Engineer: The target is a putative acyl carrier protein homolog from Mycoplasmatota, and the binder is an 89-residue minibinder.

Target sequence: MNVRDVILKELRKFSNKEISDDSNIKDLNIDSLDLLQLVVTLEKNMQISISDEELLSIKTVKDIINIINKKKN

Starting binder: NEEEEDEEVERIRRLIERLIELLRERRRRLPRRRRLRRRYDKLIELLRQALNGSNDAFLKRHARKVVRFFKMIFGVDEEIDEIIREILA

Co-folded model of the target and the binder:
Amino acid sequence: MNVRDVILKELRKFSNKEISDDSNIKDLNIDSLDLLQLVVTLEKNMQISISDEELLSIKTVKDIINIINKKKN
Amino acid sequence: NEEEEDEEVERIRRLIERLIELLRERRRRLPRRRRLRRRYDKLIELLRQALNGSNDAFLKRHARKVVRFFKMIFGVDEEIDEIIREILA
């Protein structure tokens, strides 16, 4: 399963709304602790480290995808 | 060295356990329908996941990220802040 599909799978645990790469995290009704939980889950499952600055910069689903792709490469 | 790292991990583990107990006590005192109660539940779960992890490096990074983020976004009282400062030290 590719990175994008993994991220979307995790996001769907927090929101039943339609999700696209351009979706704003706040518009998906995902609060700050839910986002933290998502990030921690991704770090563990993919064995990567996401900095505090990267975490705070996340506004859209695409932001998450881009951060993870940089870590995997 | 490995002995110093193992002692550091164990110190952080004990501090996380202390924090969880404090959060549980405060959660018990909160009215049922408060957003703050749900916030404590989410934080406790995140901290428990750190304790149950099988990798000491992830435990330290995980715990530090969780407490730093919680303090930054929501603010904390002095008793919680003292434990957080010790975890981050």

How does the starting design sit?

Analyst: Every structure and every effect on binding here is computed rather than measured. The binder uses its second and third helices to cover a nonpolar patch that includes the target's L33, L36 and V40. On binder helix 2, R39 and K42 lie against target L33, and K42 forms salt bridges with target D31 and D34. Binder L46 rests on target L36 and Q37, while binder Q49 hydrogen-bonds to that same Q37.

On helix 3, binder H62 meets target V40, binder F69 covers target S32, L36 and L55, and binder M72 and F74 reach target L56 and L33, respectively. Binder K65 pairs with target E43 and D52, and binder R68 also pairs with D52.

Engineer: Take that as the reference, to be replaced whenever a mutant does better. What does H to Q at binder position 62 do?

Analyst: Predicted affinity is lower. The histidine rests against target V40, but the mutant cannot be placed on the target with confidence, so its contacts offer no explanation. The reference keeps H62.

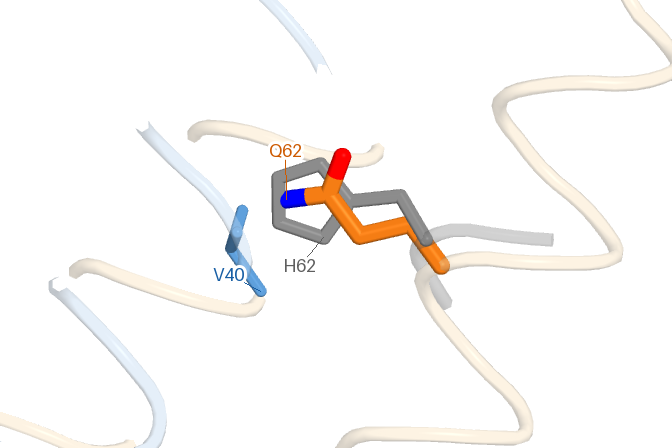
H to Q at position 62 beside target V40, with the old side chain in gray, the new one in orange and the target in blue. Here and below, any dashes link polar atoms that lie close in one sampled model; the text counts only contacts that most of the models share.

Engineer: What about G to T at position 53?

Analyst: Predicted binding is improved, and this mutant becomes the reference. Position 53 lies in a binder loop, where neither residue makes lasting contact with the target. Threonine restricts the backbone more than glycine and might steady the loop, but the contacts do not explain the gain.

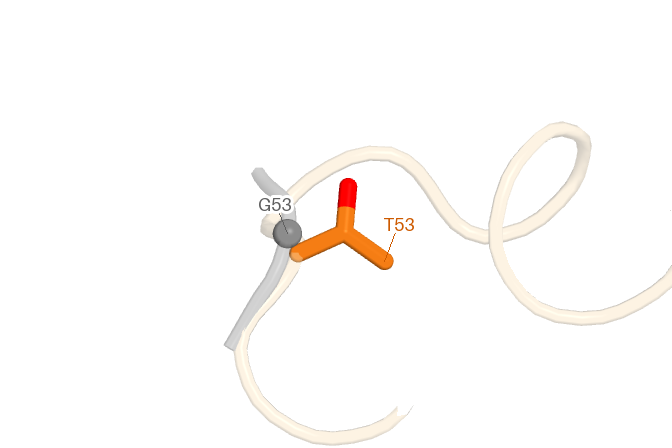
G to T at position 53, with no target residue near enough to be drawn.

Engineer: With T53 in place, how does H to Q at position 62 fare?

Analyst: It is predicted to be damaging, so H62 stays. Glutamine lies against target V40 as histidine does, and binder F58 gains a contact with target E43. Nothing in those contacts accounts for the decline.

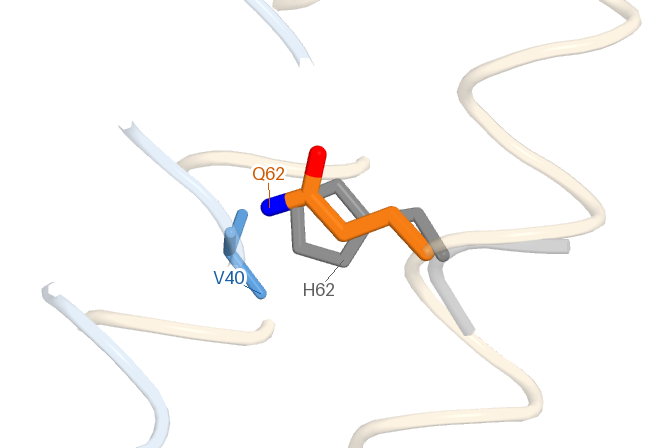
H to Q at position 62, shown with target V40.

Engineer: What happens with L to V at position 43 together with F to I at position 69?

Analyst: Predicted affinity is higher, and both mutations enter the reference. On helix 2, V43 reaches target L33, whereas the leucine has no stable target contact. On helix 3, I69 keeps the phenylalanine's contact with target L36 and trades target S32 and L55 for D52, while binder I73 picks up S32. The smaller side chains may let the helices settle more snugly, though neither mutation can be credited alone.

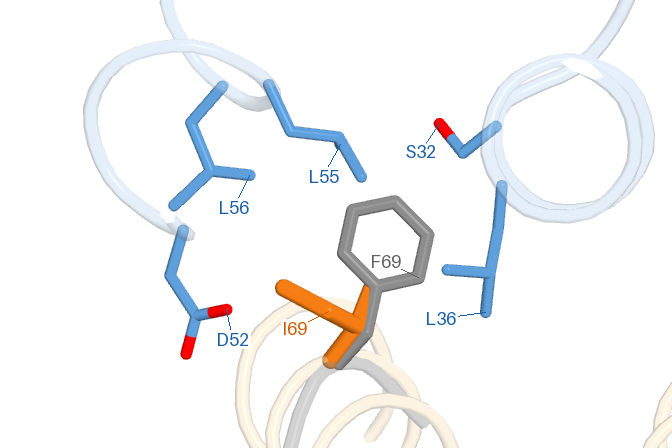
F to I at position 69, with target S32, L36, D52, L55 and L56.

Engineer: And L to I at position 46 with A to V at position 50?

Analyst: Predicted binding is sharply reduced, and neither is kept. In the reference, L46 sits on target L36 and Q37, while A50, a turn along helix 2, has no regular partner on the target. The mutant has no reliable bound arrangement. Both new residues branch next to the backbone, which may be awkward in this version of the binder, but their effects cannot be separated here.

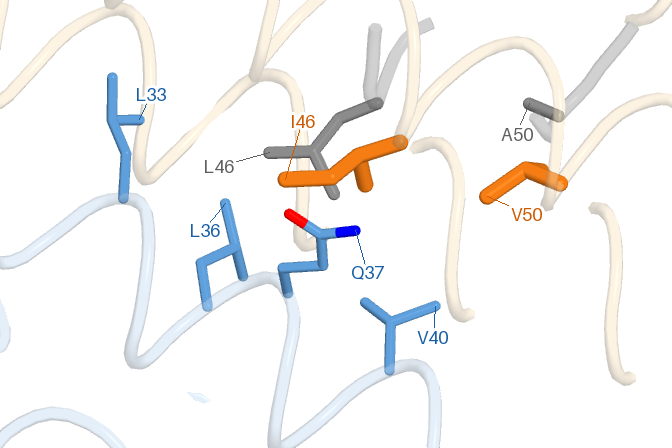
L to I at position 46 and A to V at position 50, with target L33, L36, Q37 and V40.

Engineer: How about R to P at position 39?

Analyst: Predicted affinity is lower, so R39 remains. Arginine lies against target L33, which proline only grazes, and binder K42 loses its salt bridge to target D31. Proline lacks both a long side chain and a backbone hydrogen-bond donor, so it may cover less of the leucine and disturb helix 2 nearby.

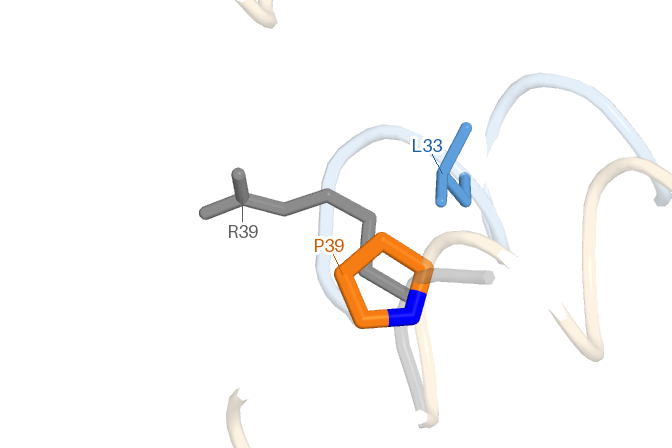
R to P at position 39, next to target L33.

Engineer: What comes of E to K at position 45?

Analyst: This mutation is predicted to be advantageous, and K45 joins the reference. The glutamate on helix 2 has no persistent target contact, and lysine merely brushes target Q37. Charge is a plausible explanation: a positive residue should suit a surface bearing the target's D31 and D34 better than a negative one, even without a new salt bridge.

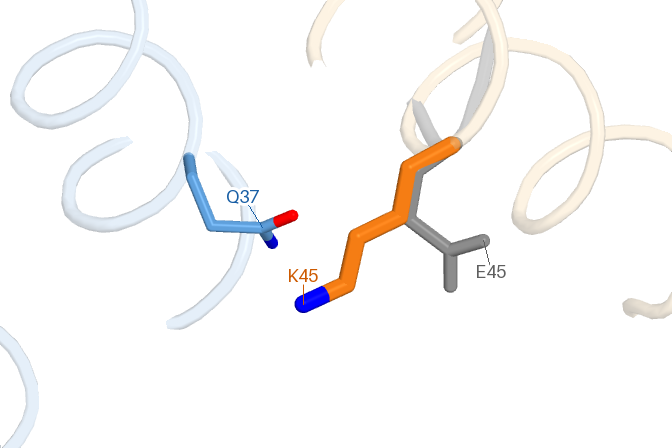
E to K at position 45, shown with target Q37.

Engineer: What does K to H at position 42 do?

Analyst: Predicted affinity is much lower, and the reference retains K42. That lysine bridges to target D31 and D34 while lying against target L33. With histidine, no dependable placement emerges. Being shorter and mostly uncharged at neutral pH, it probably cannot replace those salt bridges.

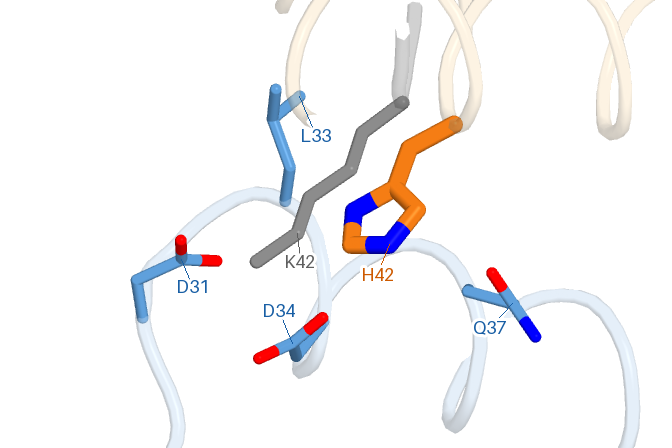
K to H at position 42, with target D31, L33, D34 and Q37.

Engineer: How does R to N at position 68 fare alongside I to K at position 69?

Analyst: The pair is predicted to be severely damaging and is dropped. The salt bridge from R68 to target D52 dwindles to a faint touch with asparagine. Binder K69 contacts target S32 and L36, where isoleucine contacts L36 and D52. Binder K65 also loses its bridge to D52, binder I73 shifts from target S32 to L33, and binder F74 leaves L33. Losing the charge pairing and putting a charge against a leucine could both be costly, but neither mutation is isolated.

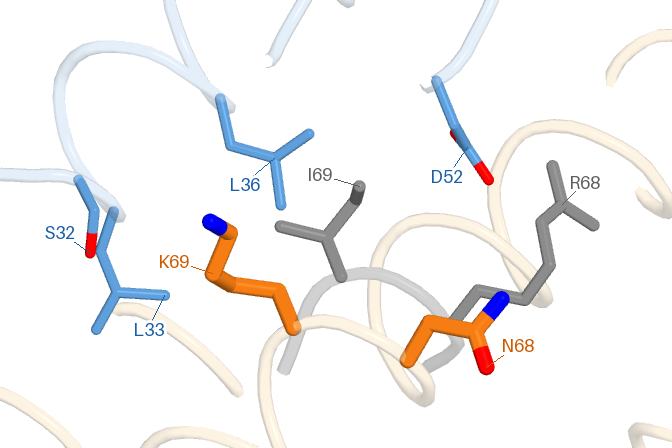
R to N at position 68 and I to K at position 69, with target S32, L33, L36 and D52.

Engineer: And R to K at position 39?

Analyst: Predicted binding is essentially unchanged, and R39 stays in the reference. Lysine rests on target L33 just as arginine does. Taken with the proline result, this suggests that a long, helix-compatible, positive side chain serves here, whichever group it ends in.

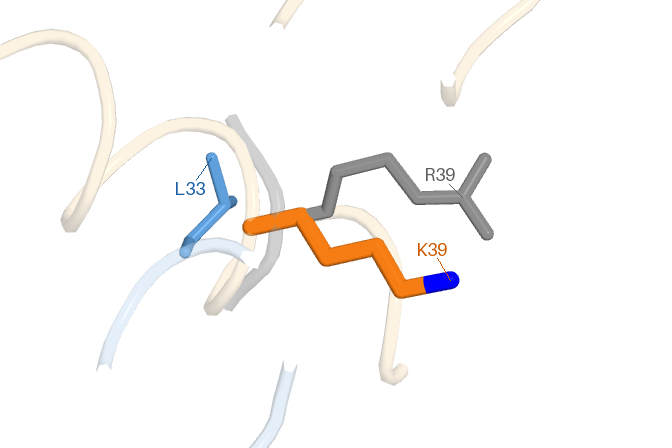
R to K at position 39, beside target L33.

Engineer: What does H to Q at position 62 do in the present reference?

Analyst: Here predicted binding is improved, so Q62 is carried forward. Both residues contact target V40, and the contacts do not explain the reversal. Since this mutation's previous appearance, the binder has acquired V43, I69 and K45, so its value appears to depend on the surrounding sequence.

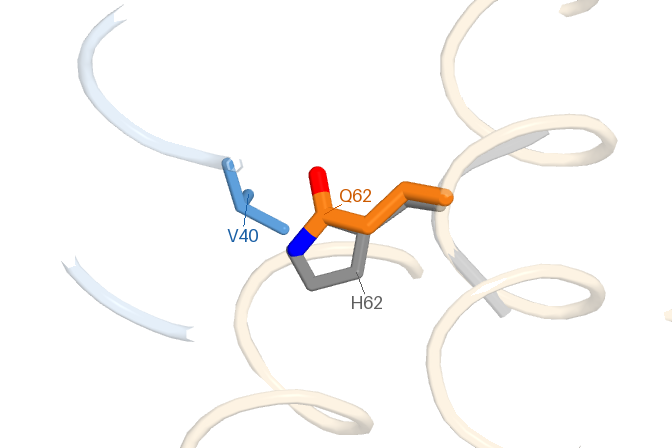
H to Q at position 62, next to target V40.

Engineer: What about L to I at position 46 by itself?

Analyst: Predicted affinity is far lower, and L46 is retained. In this reference the leucine spans target L36, Q37 and V40, while the mutant has no trustworthy position on the target. The two residues are equal in size and both nonpolar, which points to shape: isoleucine may fit poorly with its present neighbors.

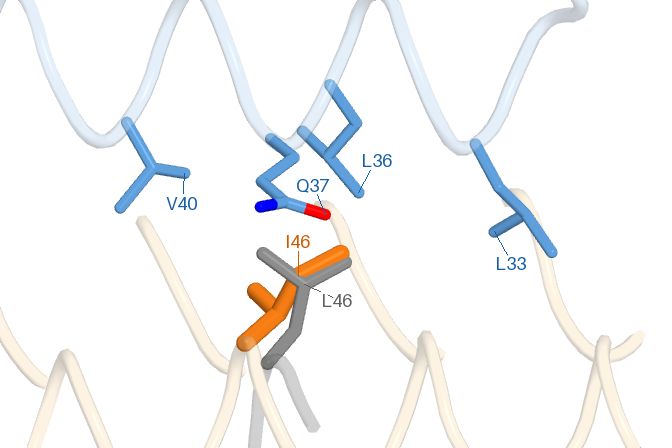
L to I at position 46, with target L33, L36, Q37 and V40.

Engineer: How does Q to N at position 62 turn out?

Analyst: It is predicted to be highly damaging, so Q62 stays. Glutamine lies against target V40, but how the asparagine mutant would sit is uncertain. Asparagine carries the same amide on a chain one carbon shorter and is less comfortable in a helix, so either reach or helix stability could be responsible.

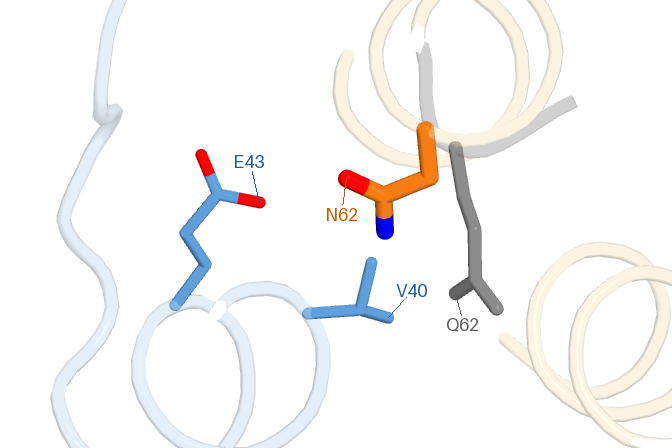
Q to N at position 62, with target V40 and E43.

Engineer: On this reference, what happens with L to I at position 46 plus A to V at position 50?

Analyst: The combination is predicted to be tolerated, but with no clear gain the reference stands. Binder I46 keeps target L36 and Q37 and gives up V40, which binder V50 lightly touches. Binder Q49 moves its hydrogen bond from target Q37 to T41, and binder K45 and F58 settle against target Q37 and E43, respectively. Meanwhile binder Q62 leaves target V40, and binder F74 leaves target L33.

Since I46 alone fares so poorly on the same reference, V50 appears to compensate, perhaps by supporting a shifted fit. The same pair is strongly disfavored before K45 and Q62 arrive, so that rescue also depends on context.

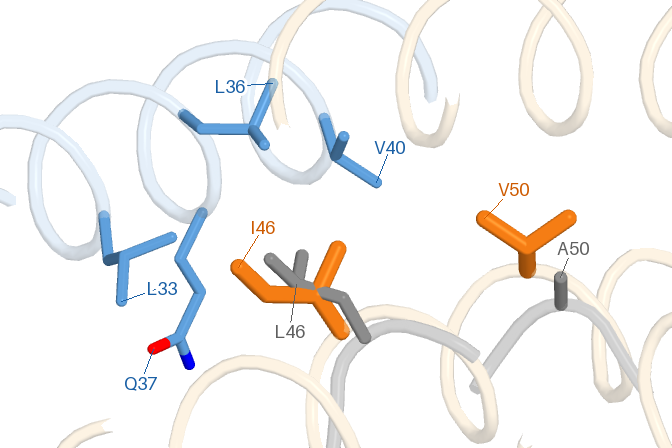
L to I at position 46 and A to V at position 50, shown with target L33, L36, Q37 and V40.

Engineer: What is the effect of V to T at position 66?

Analyst: Predicted binding is reduced, and V66 is kept. Valine on helix 3 only skims target L36, whereas threonine makes fuller contact, and binder I69 moves from target D52 to L55. Closer contact need not help: a hydroxyl beside a leucine may lose water without finding a replacement partner.

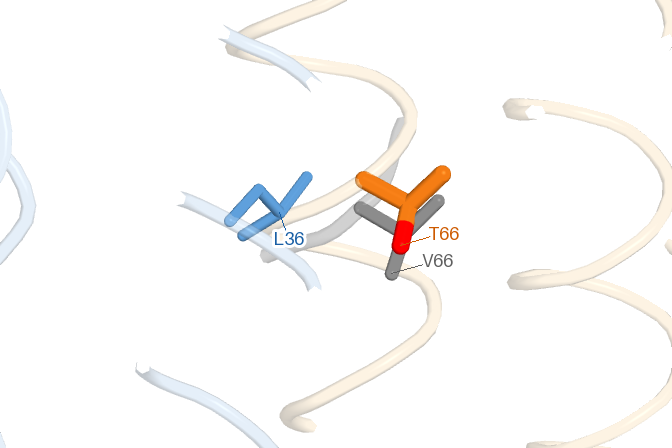
V to T at position 66, beside target L36.

Engineer: And R to K at position 39 combined with V to T at position 66?

Analyst: Predicted affinity is lower, so neither is adopted. K39 preserves the contact with target L33, and T66 again presses on target L36. Binder I69 swaps target D52 for L55, binder F58 gains target V40 and K44, and binder F74 loses target L33. The single mutants suggest that T66 is the liability, since K39 alone makes little difference.

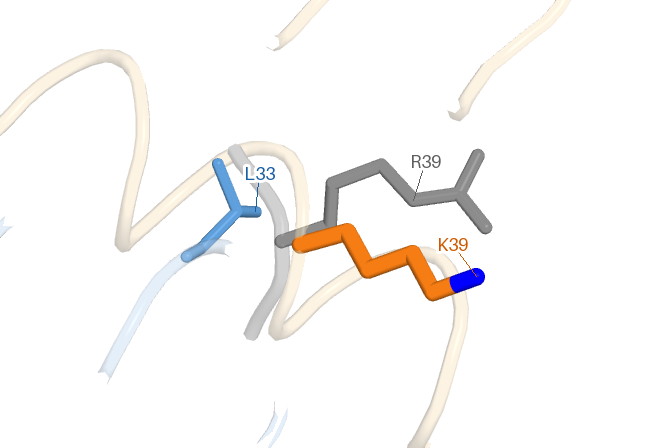
R to K at position 39, shown with target L33.

Engineer: What about L to I at position 46 with I to V at position 73?

Analyst: Predicted binding is greatly reduced, and the reference stays as it is. There, L46 covers target L36, Q37 and V40, and I73 on helix 3 meets target S32. The mutant cannot be positioned reliably. I46 alone brings a large drop too, so V73 evidently offers no rescue, though its own effect is unknown.

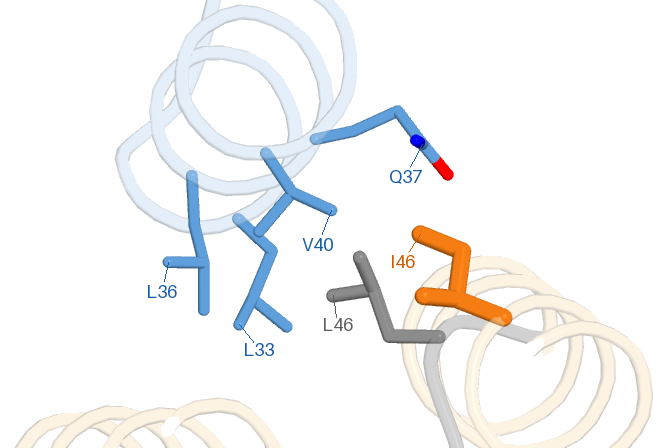
L to I at position 46, with the mutant laid onto the reference's pose and target L33, L36, Q37 and V40 drawn.

Engineer: Which design is best overall?

Analyst: It is the current reference, carrying L to V at position 43, E to K at position 45, G to T at position 53, H to Q at position 62 and F to I at position 69. Its predicted binding is greatly improved over the start, and its interface is modelled with confidence.

Final binder: NEEEEDEEVERIRRLIERLIELLRERRRRLPRRRRLRRRYDKVIKLLRQALNTSNDAFLKRQARKVVRIFKMIFGVDEEIDEIIREILA

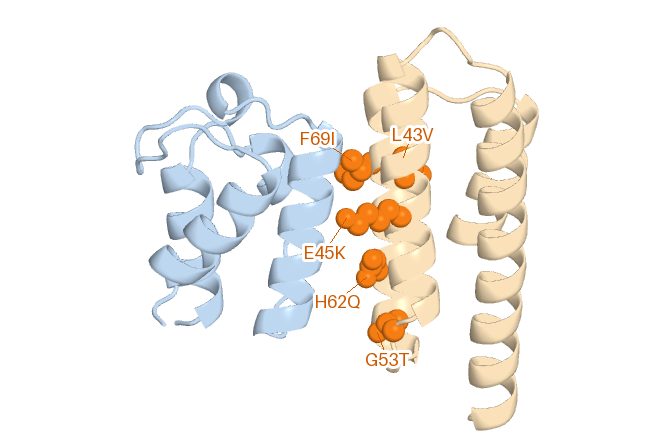
The whole final complex, with the target in pale blue, the binder in pale orange and side chains that differ from the start as orange spheres.

Engineer: What does this target want from a binder?

Analyst: The predictions favor nonpolar cover for the target's L33, L36 and V40, flanked by positive charges. Binder K42 pairs with target D31 and D34, binder K65 with target E43 and D52, and binder R68 with D52. Lysine is also preferred to glutamate at binder position 45.

Between those charges, the favored binder has leucine at 46, valine at 43 together with isoleucine at 69, and arginine or lysine at 39. Its Q49 hydrogen-bonds to target Q37, and its M72, I73 and F74 extend the packing. Threonine is favored in the loop at 53, while glutamine at 62 helps only in the later sequence.

The predictions argue against proline at binder position 39, histidine at 42, asparagine at 62, threonine at 66, and asparagine at 68 combined with lysine at 69. Isoleucine at 46 is tolerated only alongside V50 in the later sequence, so even a conservative mutation needs judging in the design that will carry it.